# Nanobody variants against the endonuclease VapC

The target was the bacterial tRNA(fMet)-specific endonuclease VapC: MKLLIDANVLLDVLQNREPHVQSSSVVWKLCETEKAKGYVSALTFANLVYIMRKELEPKKIKETLDALSLIFEFSDFNVSDLTHAAELEWDDFEDALQSVTAERVHADYIITRNVRDFTKSKVVAFTPSELIARI

The starting nanobody, numbered sequentially like the target, was: QLQLVESGGGLVQPGGSLRLSCAASGFTFSDYTPAWVRQPHGKGLEYIATINTSRSKTYYSDSVKGRFTISRDNAKNTLYLQMNSLKPEDTAMYYCARLARTDNFLSAYKGQGTQVTVSS

In silico complex, binder last:
């Protein structure tokens, strides 16, 4: 089972965000124990750094990101991904890019707290709780 | 209760070999992705090797790739680092590490370390 993991799911676990941390931690553990293959886009990586700077020193951010790379596979994006995402003409370009990335890595699902942002995605999106209910 | 205890360090001549061990307790070791990190005296930490839970995937820094081999024994809750072709620049305190929540944020946790000294 291949999952594209959105930033909000990772931040739930990293920052202990209630009430979501419990369900997001189950998804995280599925990826860490290799019961699922978790992909994280380069866009999500940059967003994590931006948000983590509010709470952590640069050294701690680097240590955390290095540890994440052991659990999740970071997926680059290229000019082709950018072009494909632009052709979708979604209101939110970043979400379109996530959807294109999910297609390219052959993800079965996108895992996010904002499922309605992905209603036009070819790769179906679930919340962490919705995924847990199906497995 | 979480503990990581490194051992197997020592003094060795250039070109020599050492095998480090990390005994893990207080958590389900087989469910976690551990790493070896090192710190040369007066310098920052360097992540040098990691292995996933199934042992199917390993990562090495360029500084040790081809010379060091990470392995794990999930039945013994032990992480290993086989270090071959040791160089003076490998002299450092060596730690095993995993993610842990110490404050309200998930970050790296390391043991007390084991000293490796490569010298003529």
């Amino acid at each position: 089972m291949k999952l594209l993991i959105d930033a909000n799911v990772l931040l739930d676990v990293l920052q202990n965000r209630e009430p979501h941390v419990q369900s997001s931690s189950v998804v995280w553990k599925l990826c860490e124990t290799e019961k699922a293959k978790g992909y994280v886009s380069a866009l999500t990586f940059a967003n994590l750094v931006y948000i983590m700077r509010k709470e952590l020193e640069p050294k701690k951010i680097k240590e955390t990101l290095d540890a994440l790379s052991l659990i999740f596979e970071f997926s680059d994006f290229n000019v082709s991904d950018l072009t494909h995402a632009a052709e979708l003409e979604w209101d939110d370009f970043e979400d379109a890019l996530q959807s294109v990335t999910a297609e390219r890595v052959h993800a079965d699902y996108i895992i996010t707290r904002n499922v309605r942002d992905f209603t036009k995605s070819k790769v179906v999106a679930f919340t962490p709780s919705e995924l847990i209910a199906r497995i | 209760q979480l503990q990581l205890v490194e051992s197997g360090g020592g003094l060795v001549q250039p070109g020599g070999s050492l095998r480090l061990s990390c005994a893990a307790s207080g958590f389900t070791f087989s469910d976690y992705t551990p790493a070896w990190v090192r710190q040369p005296h007066g310098k920052g930490l360097e992540y040098i090797a990691t292995i996933n839970t199934s042992r199917s995937k390993t990562y090495y820094s360029d500084s040790v790739k081809g010379r060091f081999t990470i392995s794990r024994d999930n039945a013994k809750n032990t992480l290993y680092l086989q270090m071959n072709s040791l160089k003076p620049e490998d002299t450092a305190m060596y730690y095993c590490a995993r993610l842990a929540r110490t404050d309200n944020f998930l970050s790296a946790y390391k043991g007390q370390g084991t000293q490796v000294t490569v010298s003529s």

All structures and effects described here were predicted, and none rests on measurement.

## The binding loops and their flanks

The variant combining asparagine 52 to histidine with phenylalanine 105 to serine fell far below the starting design in predicted binding. Originally, Asn52 in the second binding loop (CDR2) hydrogen-bonded to target Glu34, while Phe105 in CDR3 lay against target Leu14, Gln15, Met52 and Leu56. The variant could not be placed reliably. Serine probably covered that largely hydrophobic patch poorly, although either substitution could have been responsible.

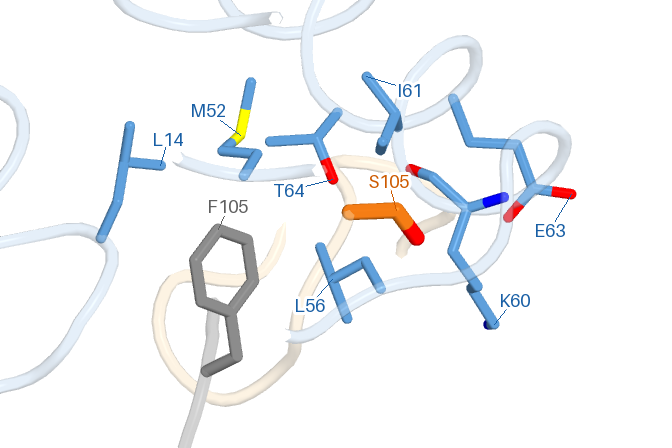
Phenylalanine 105 to serine, with the old side chain gray, the new one orange, and target residues including Leu14, Met52 and Leu56 blue. The close-ups each come from a single predicted structure, whose polar contacts are dashed; the description keeps to bonds found in a majority of the models.

With tyrosine 32 to leucine and threonine 33 to glutamine in CDR1, the binder was predicted to bind far worse. Its Tyr32 had only grazed the target, whereas its Thr33 had made a backbone hydrogen bond to target Glu32. No dependable pose emerged to show what had changed.

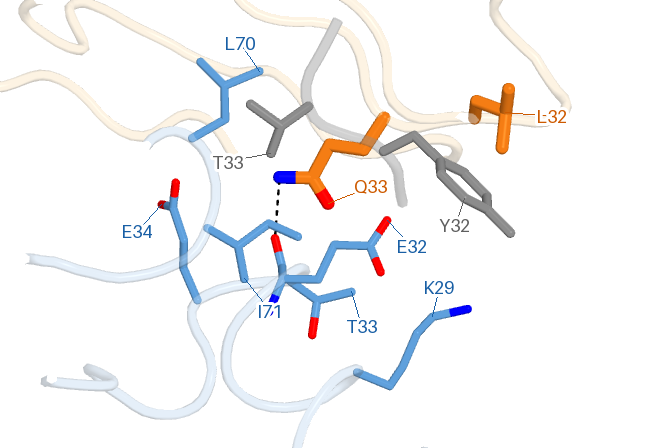
Tyrosine 32 to leucine and threonine 33 to glutamine, near target Lys29, Glu32 and Leu70.

Carrying serine 107 to glycine, the binder was expected to attach about as firmly as before. Faint contacts with target Lys60 and Thr64 disappeared, as did the hydrogen bonds from binder Arg101 and Asn104 to target Val13 and Asn16, suggesting that these contributed little.

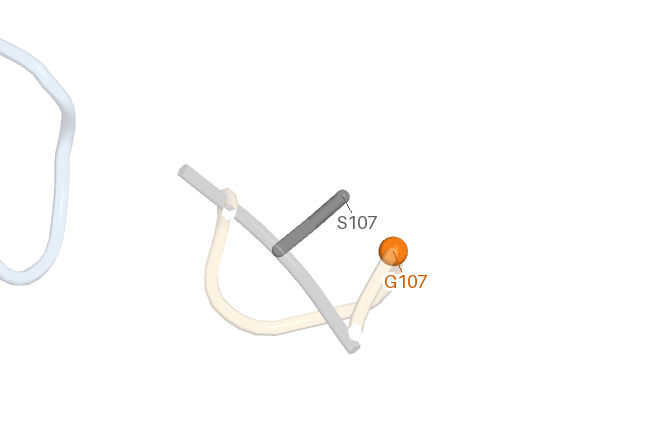
Serine 107 to glycine, with no target residue close enough to be drawn.

The variant with leucine 99 to phenylalanine and arginine 101 to leucine paralleled the starting design in computed binding. In CDR3, Phe99 kept contact with target Ala67 but lost Trp28, and Leu101 rested on target Val13 instead of hydrogen-bonding to its backbone. The added hydrophobicity brought no evident net gain.

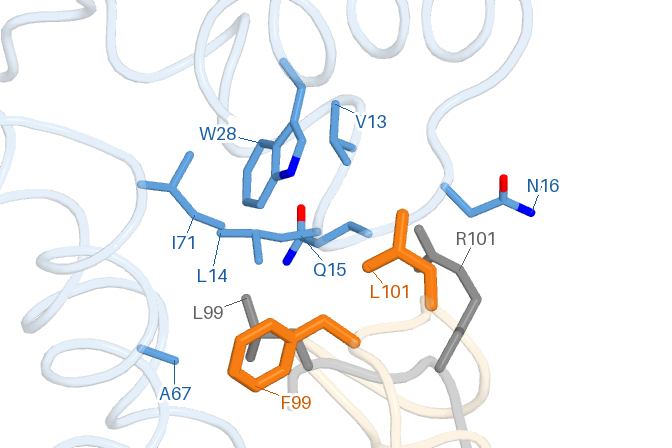
Leucine 99 to phenylalanine and arginine 101 to leucine, near target Val13, Trp28 and Ala67.

With aspartate 31 to arginine and phenylalanine 105 to tryptophan in place, predicted binding was about the same. Binder Arg31 added contacts with target Lys29. Trp105 kept the phenylalanine's partners, reached target Leu11 and Ile51, and hydrogen-bonded to Glu55. Losses elsewhere, including the bond from binder Asn104 to target Asn16, may have offset this wider coverage.

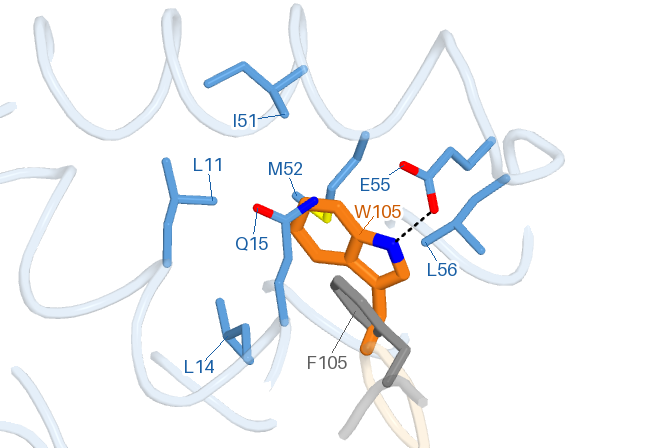
Phenylalanine 105 to tryptophan, among target Leu14, Met52, Glu55 and Leu56.

Carrying aspartate 31 to proline and tyrosine 59 to lysine, the binder was expected to attach far less firmly. Its Asp31 had leaned on target Thr33, and Tyr59, just beyond CDR2, had brushed target Leu70. The variant had no convincing placement. Since arginine had been tolerated at position 31, proline's backbone restriction or the loss of the aromatic ring at 59 seemed a likelier cause than the missing aspartate.

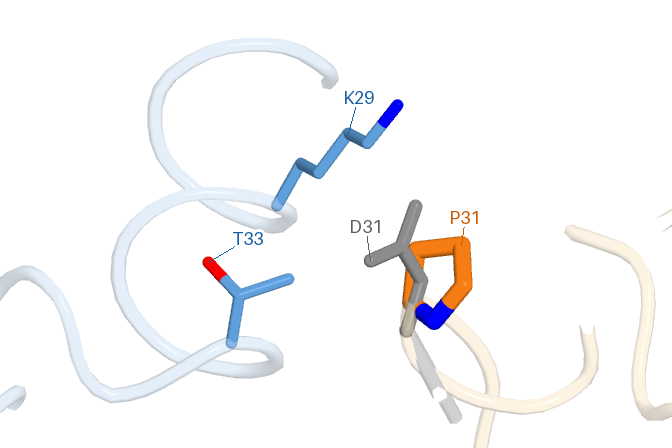
Aspartate 31 to proline, beside target Lys29 and Thr33.

The threonine 50 to glutamate variant roughly matched the starting design in predicted binding. Both side chains, at the base of CDR2, lay against target Leu70. The pose shifted and exchanged some contacts for others, perhaps accommodating the new charge.

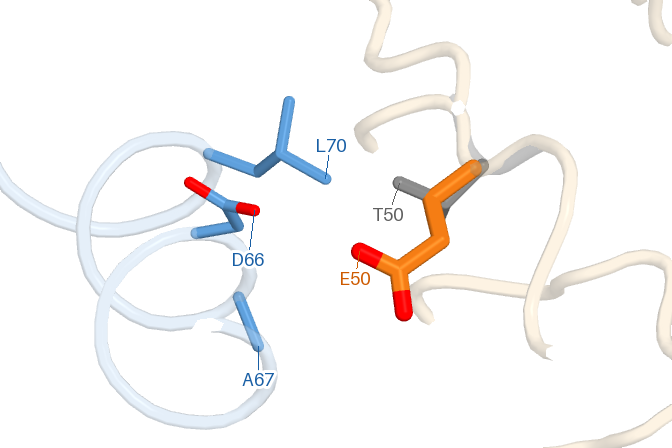
Threonine 50 to glutamate, facing target Asp66, Ala67 and Leu70.

With proline 34 to methionine and arginine 55 to glycine in place, the binder was predicted to bind far better, and it replaced the starting design as the best design so far. Neither position touched the target steadily before or after, so their own contacts did not explain the gain. The pose shifted: binder Asp31, Thr33 and Leu45 gained hydrogen bonds to target Lys29, Glu32 and Lys59, respectively. Binder Lys57 left the like-charged target Lys37, and binder Asn52 released target Glu34. Greater backbone freedom may have let the loops settle differently, but neither substitution was tested alone.

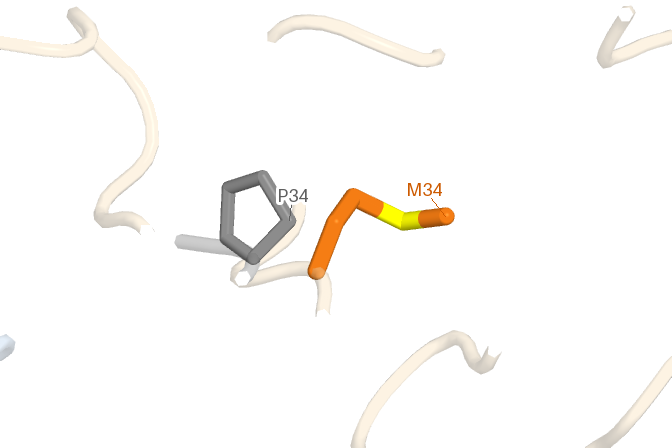
Proline 34 to methionine, with no target residue near enough to appear.

## CDR3 and the surface around target Leu14

Carrying serine 54 to asparagine and phenylalanine 105 to leucine, the binder was expected to attach far less firmly than the best design so far. Position 54 kept its hydrogen bond to target Glu34. Leu105 touched target Leu14 and Thr64 but lost Gln15, Met52, Leu56 and the backbone pairing with Leu14. This suggested that the patch favored an aromatic ring, although a cost from Asn54 could not be excluded.

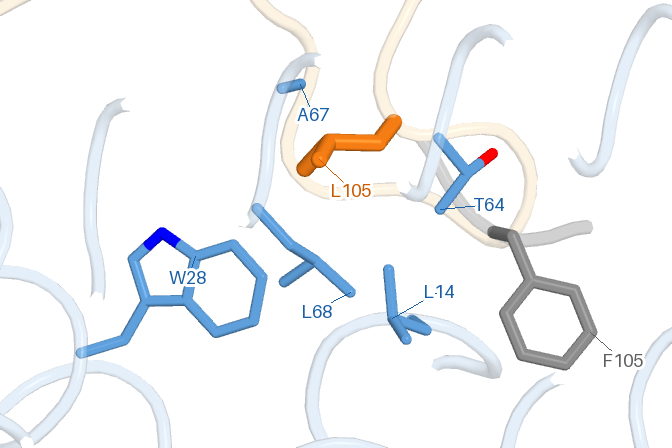
Phenylalanine 105 to leucine, near target Leu14, Trp28 and Thr64.

The leucine 106 to asparagine variant underperformed the best design so far in modelled binding. Asparagine still hydrogen-bonded to target Lys60 but gave up the leucine's packing against Leu14 and Thr64. Neighboring binder Phe105 also lost target Gln15 and Met52, so a nonpolar residue at 106 may have helped to seat the ring.

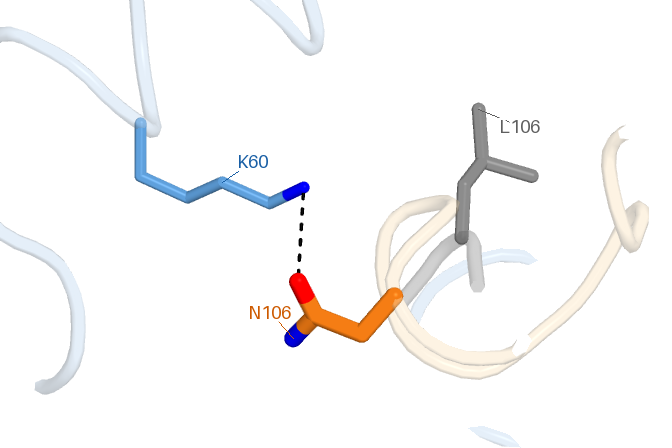
Leucine 106 to asparagine, beside target Lys60.

With aspartate 103 to glycine in place, the binder was predicted to bind about equally well. Packing against target Asn16 gave way to glancing contacts with Val13 and Leu14, suggesting that the aspartate was dispensable.

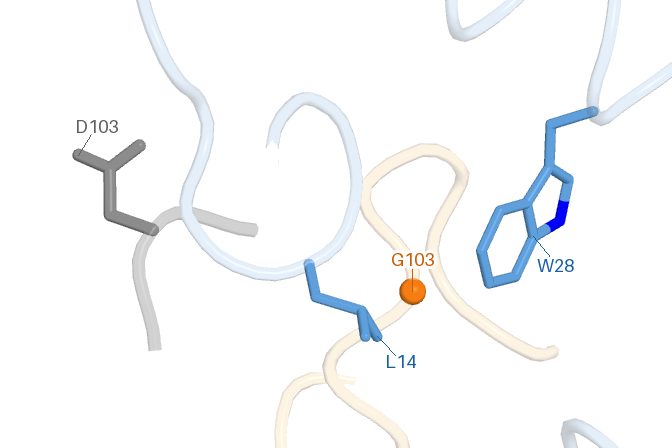
Aspartate 103 to glycine, near target Leu14 and Trp28.

## CDR1 and CDR2 opposite target Glu32 and Leu70

Carrying threonine 33 to histidine and threonine 53 to leucine, the binder was expected to attach far less firmly. Both threonines had hydrogen-bonded to target Glu32, and no reliable pose was found without them. The larger replacements may have crowded a site suited to short polar side chains.

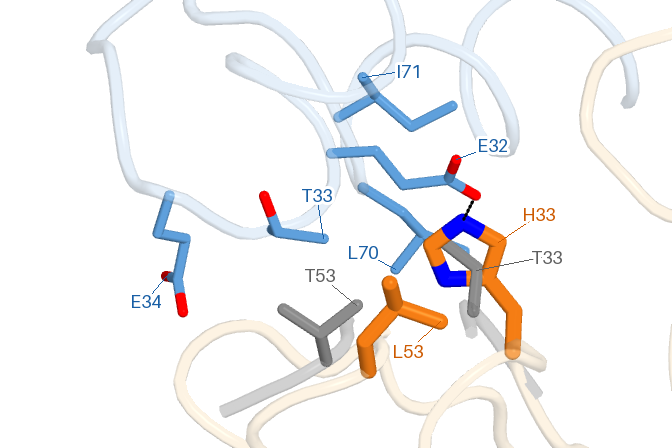
Threonine 33 to histidine and threonine 53 to leucine, near target Glu32, Thr33 and Glu34.

The variant with threonine 33 to glutamate and threonine 53 to arginine fell far short of the best design so far in predicted binding. It replaced the same hydrogen-bonding pair and likewise lacked a trustworthy pose. Repulsion from target Glu32 could have penalized the new glutamate, but added bulk was common to every substitution at these positions.

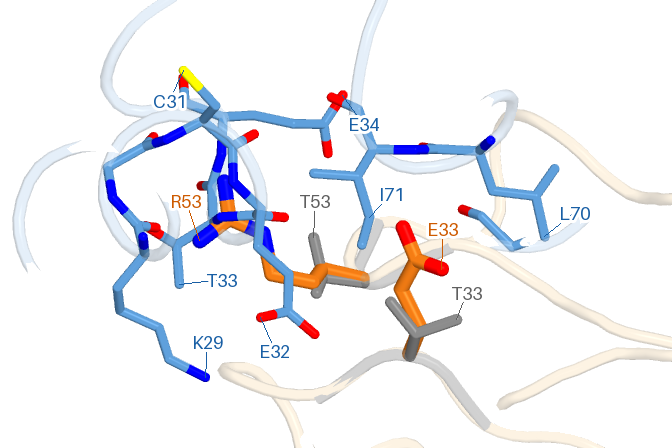
Threonine 33 to glutamate and threonine 53 to arginine, near target Glu32, Glu34 and Leu70.

With threonine 50 to methionine and serine 54 to histidine in place, the binder was predicted to bind better, and both substitutions were carried forward. Met50 reached Ala67 as well as Leu70 on the target helix, while His54 packed against target Glu34 where serine had formed a hydrogen bond. Binder Lys57 also settled against target Leu70. A long nonpolar side chain may have suited this helix better than threonine or glutamate, although methionine's contribution was not isolated.

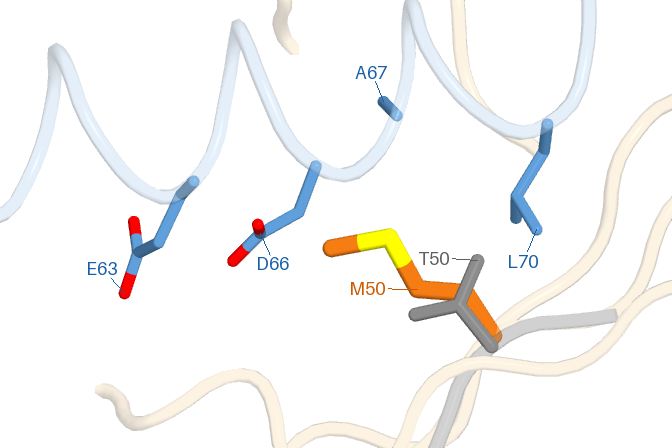
Threonine 50 to methionine, facing target Glu63, Asp66, Ala67 and Leu70.

Carrying tyrosine 32 to glutamine and isoleucine 51 to tyrosine, the binder was expected to attach less firmly than the best design so far. Before and after, position 32 only skimmed target Lys29 and Glu32, as position 51 did target Leu70. Hydrogen bonds were even gained elsewhere, so the contacts left the decline unexplained.

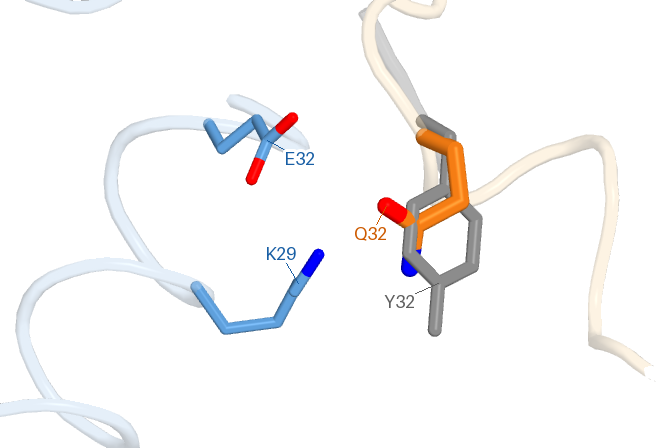
Tyrosine 32 to glutamine, beside target Lys29 and Glu32.

## CDR3 and the surrounding target helices

The threonine 102 to histidine variant paralleled the best design so far in computed binding. Slight contact with target Val13 and Asn16 became equally slight contact with Leu14, consistent with a peripheral position.

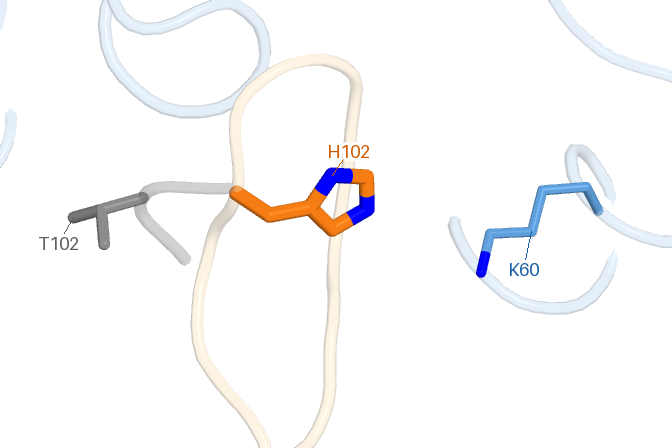
Threonine 102 to histidine, shown with target Lys60.

With arginine 101 to phenylalanine in place, the binder was predicted to bind far better and became the best design so far. Arginine had touched target Val13 and Trp28 and formed a salt bridge with Glu32, but lay near the positive Lys29. Phenylalanine instead nestled among target Leu14, Trp28, Ala67, Leu68 and Ile71. Filling this hydrophobic pocket probably outweighed the lost salt bridge. The earlier leucine at 101, tested alongside Phe99 in a different background, had not made these contacts.

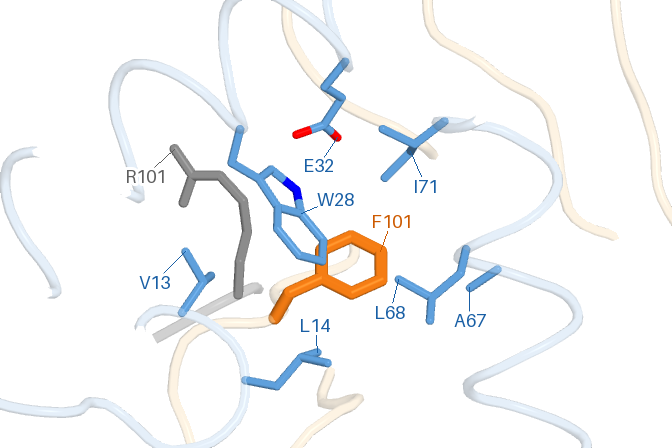
Arginine 101 to phenylalanine, among target Leu14, Trp28, Ala67, Leu68 and Ile71.

Carrying phenylalanine 105 to tryptophan, the binder was expected to attach with about equal firmness, so phenylalanine was retained. Tryptophan preserved the existing contacts and added target Leu11, Ile51, Thr64 and a hydrogen bond to Glu55. The smaller ring apparently covered the patch well enough.

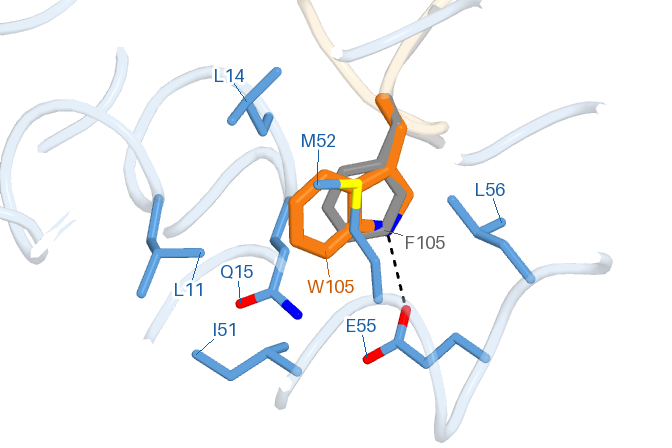
Phenylalanine 105 to tryptophan, among target Leu11, Leu14, Ile51 and Glu55.

## The interface as a whole

The best design overall, far ahead of the starting nanobody in predicted binding, carried Met34, Met50, His54, Gly55 and Phe101: QLQLVESGGGLVQPGGSLRLSCAASGFTFSDYTMAWVRQPHGKGLEYIAMINTHGSKTYYSDSVKGRFTISRDNAKNTLYLQMNSLKPEDTAMYYCARLAFTDNFLSAYKGQGTQVTVSS

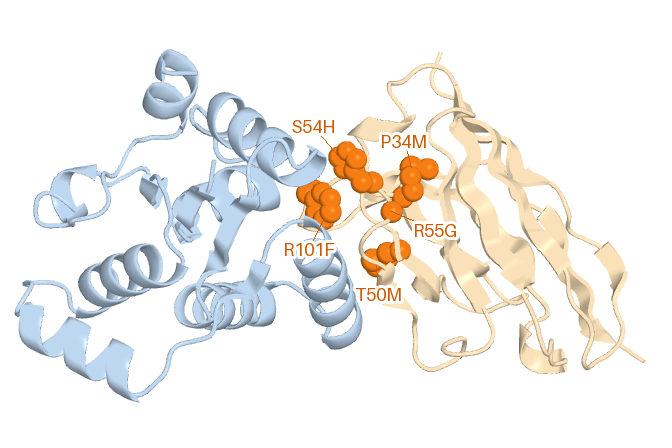
The final complex, with the target pale blue, the binder pale orange, and side chains that differ from the start as orange spheres.

The predictions favored two aromatic anchors in CDR3: phenylalanine at 101 in the pocket beside target Trp28, and phenylalanine or tryptophan at 105 against target Leu14, Met52 and Leu56, supported by a nonpolar binder Leu106. They also favored small, hydrogen-bonding threonines at binder positions 33 and 53, facing target Glu32. Binder Met50 and His54 were preferred as a pair against target Ala67, Leu70 and Glu34, while binder Met34 and Gly55 together appeared to help indirectly.

The predictions disfavored arginine at 101 and asparagine at 106. On the evidence of paired substitutions, they also argued against bulky residues at 33 and 53, smaller nonaromatic residues at 105, proline at 31 with lysine at 59, and replacing Tyr32 and Ile51 together. The substitutions tried at 102, 103 and 107 made little difference, and additional contacts alone did not ensure stronger predicted binding.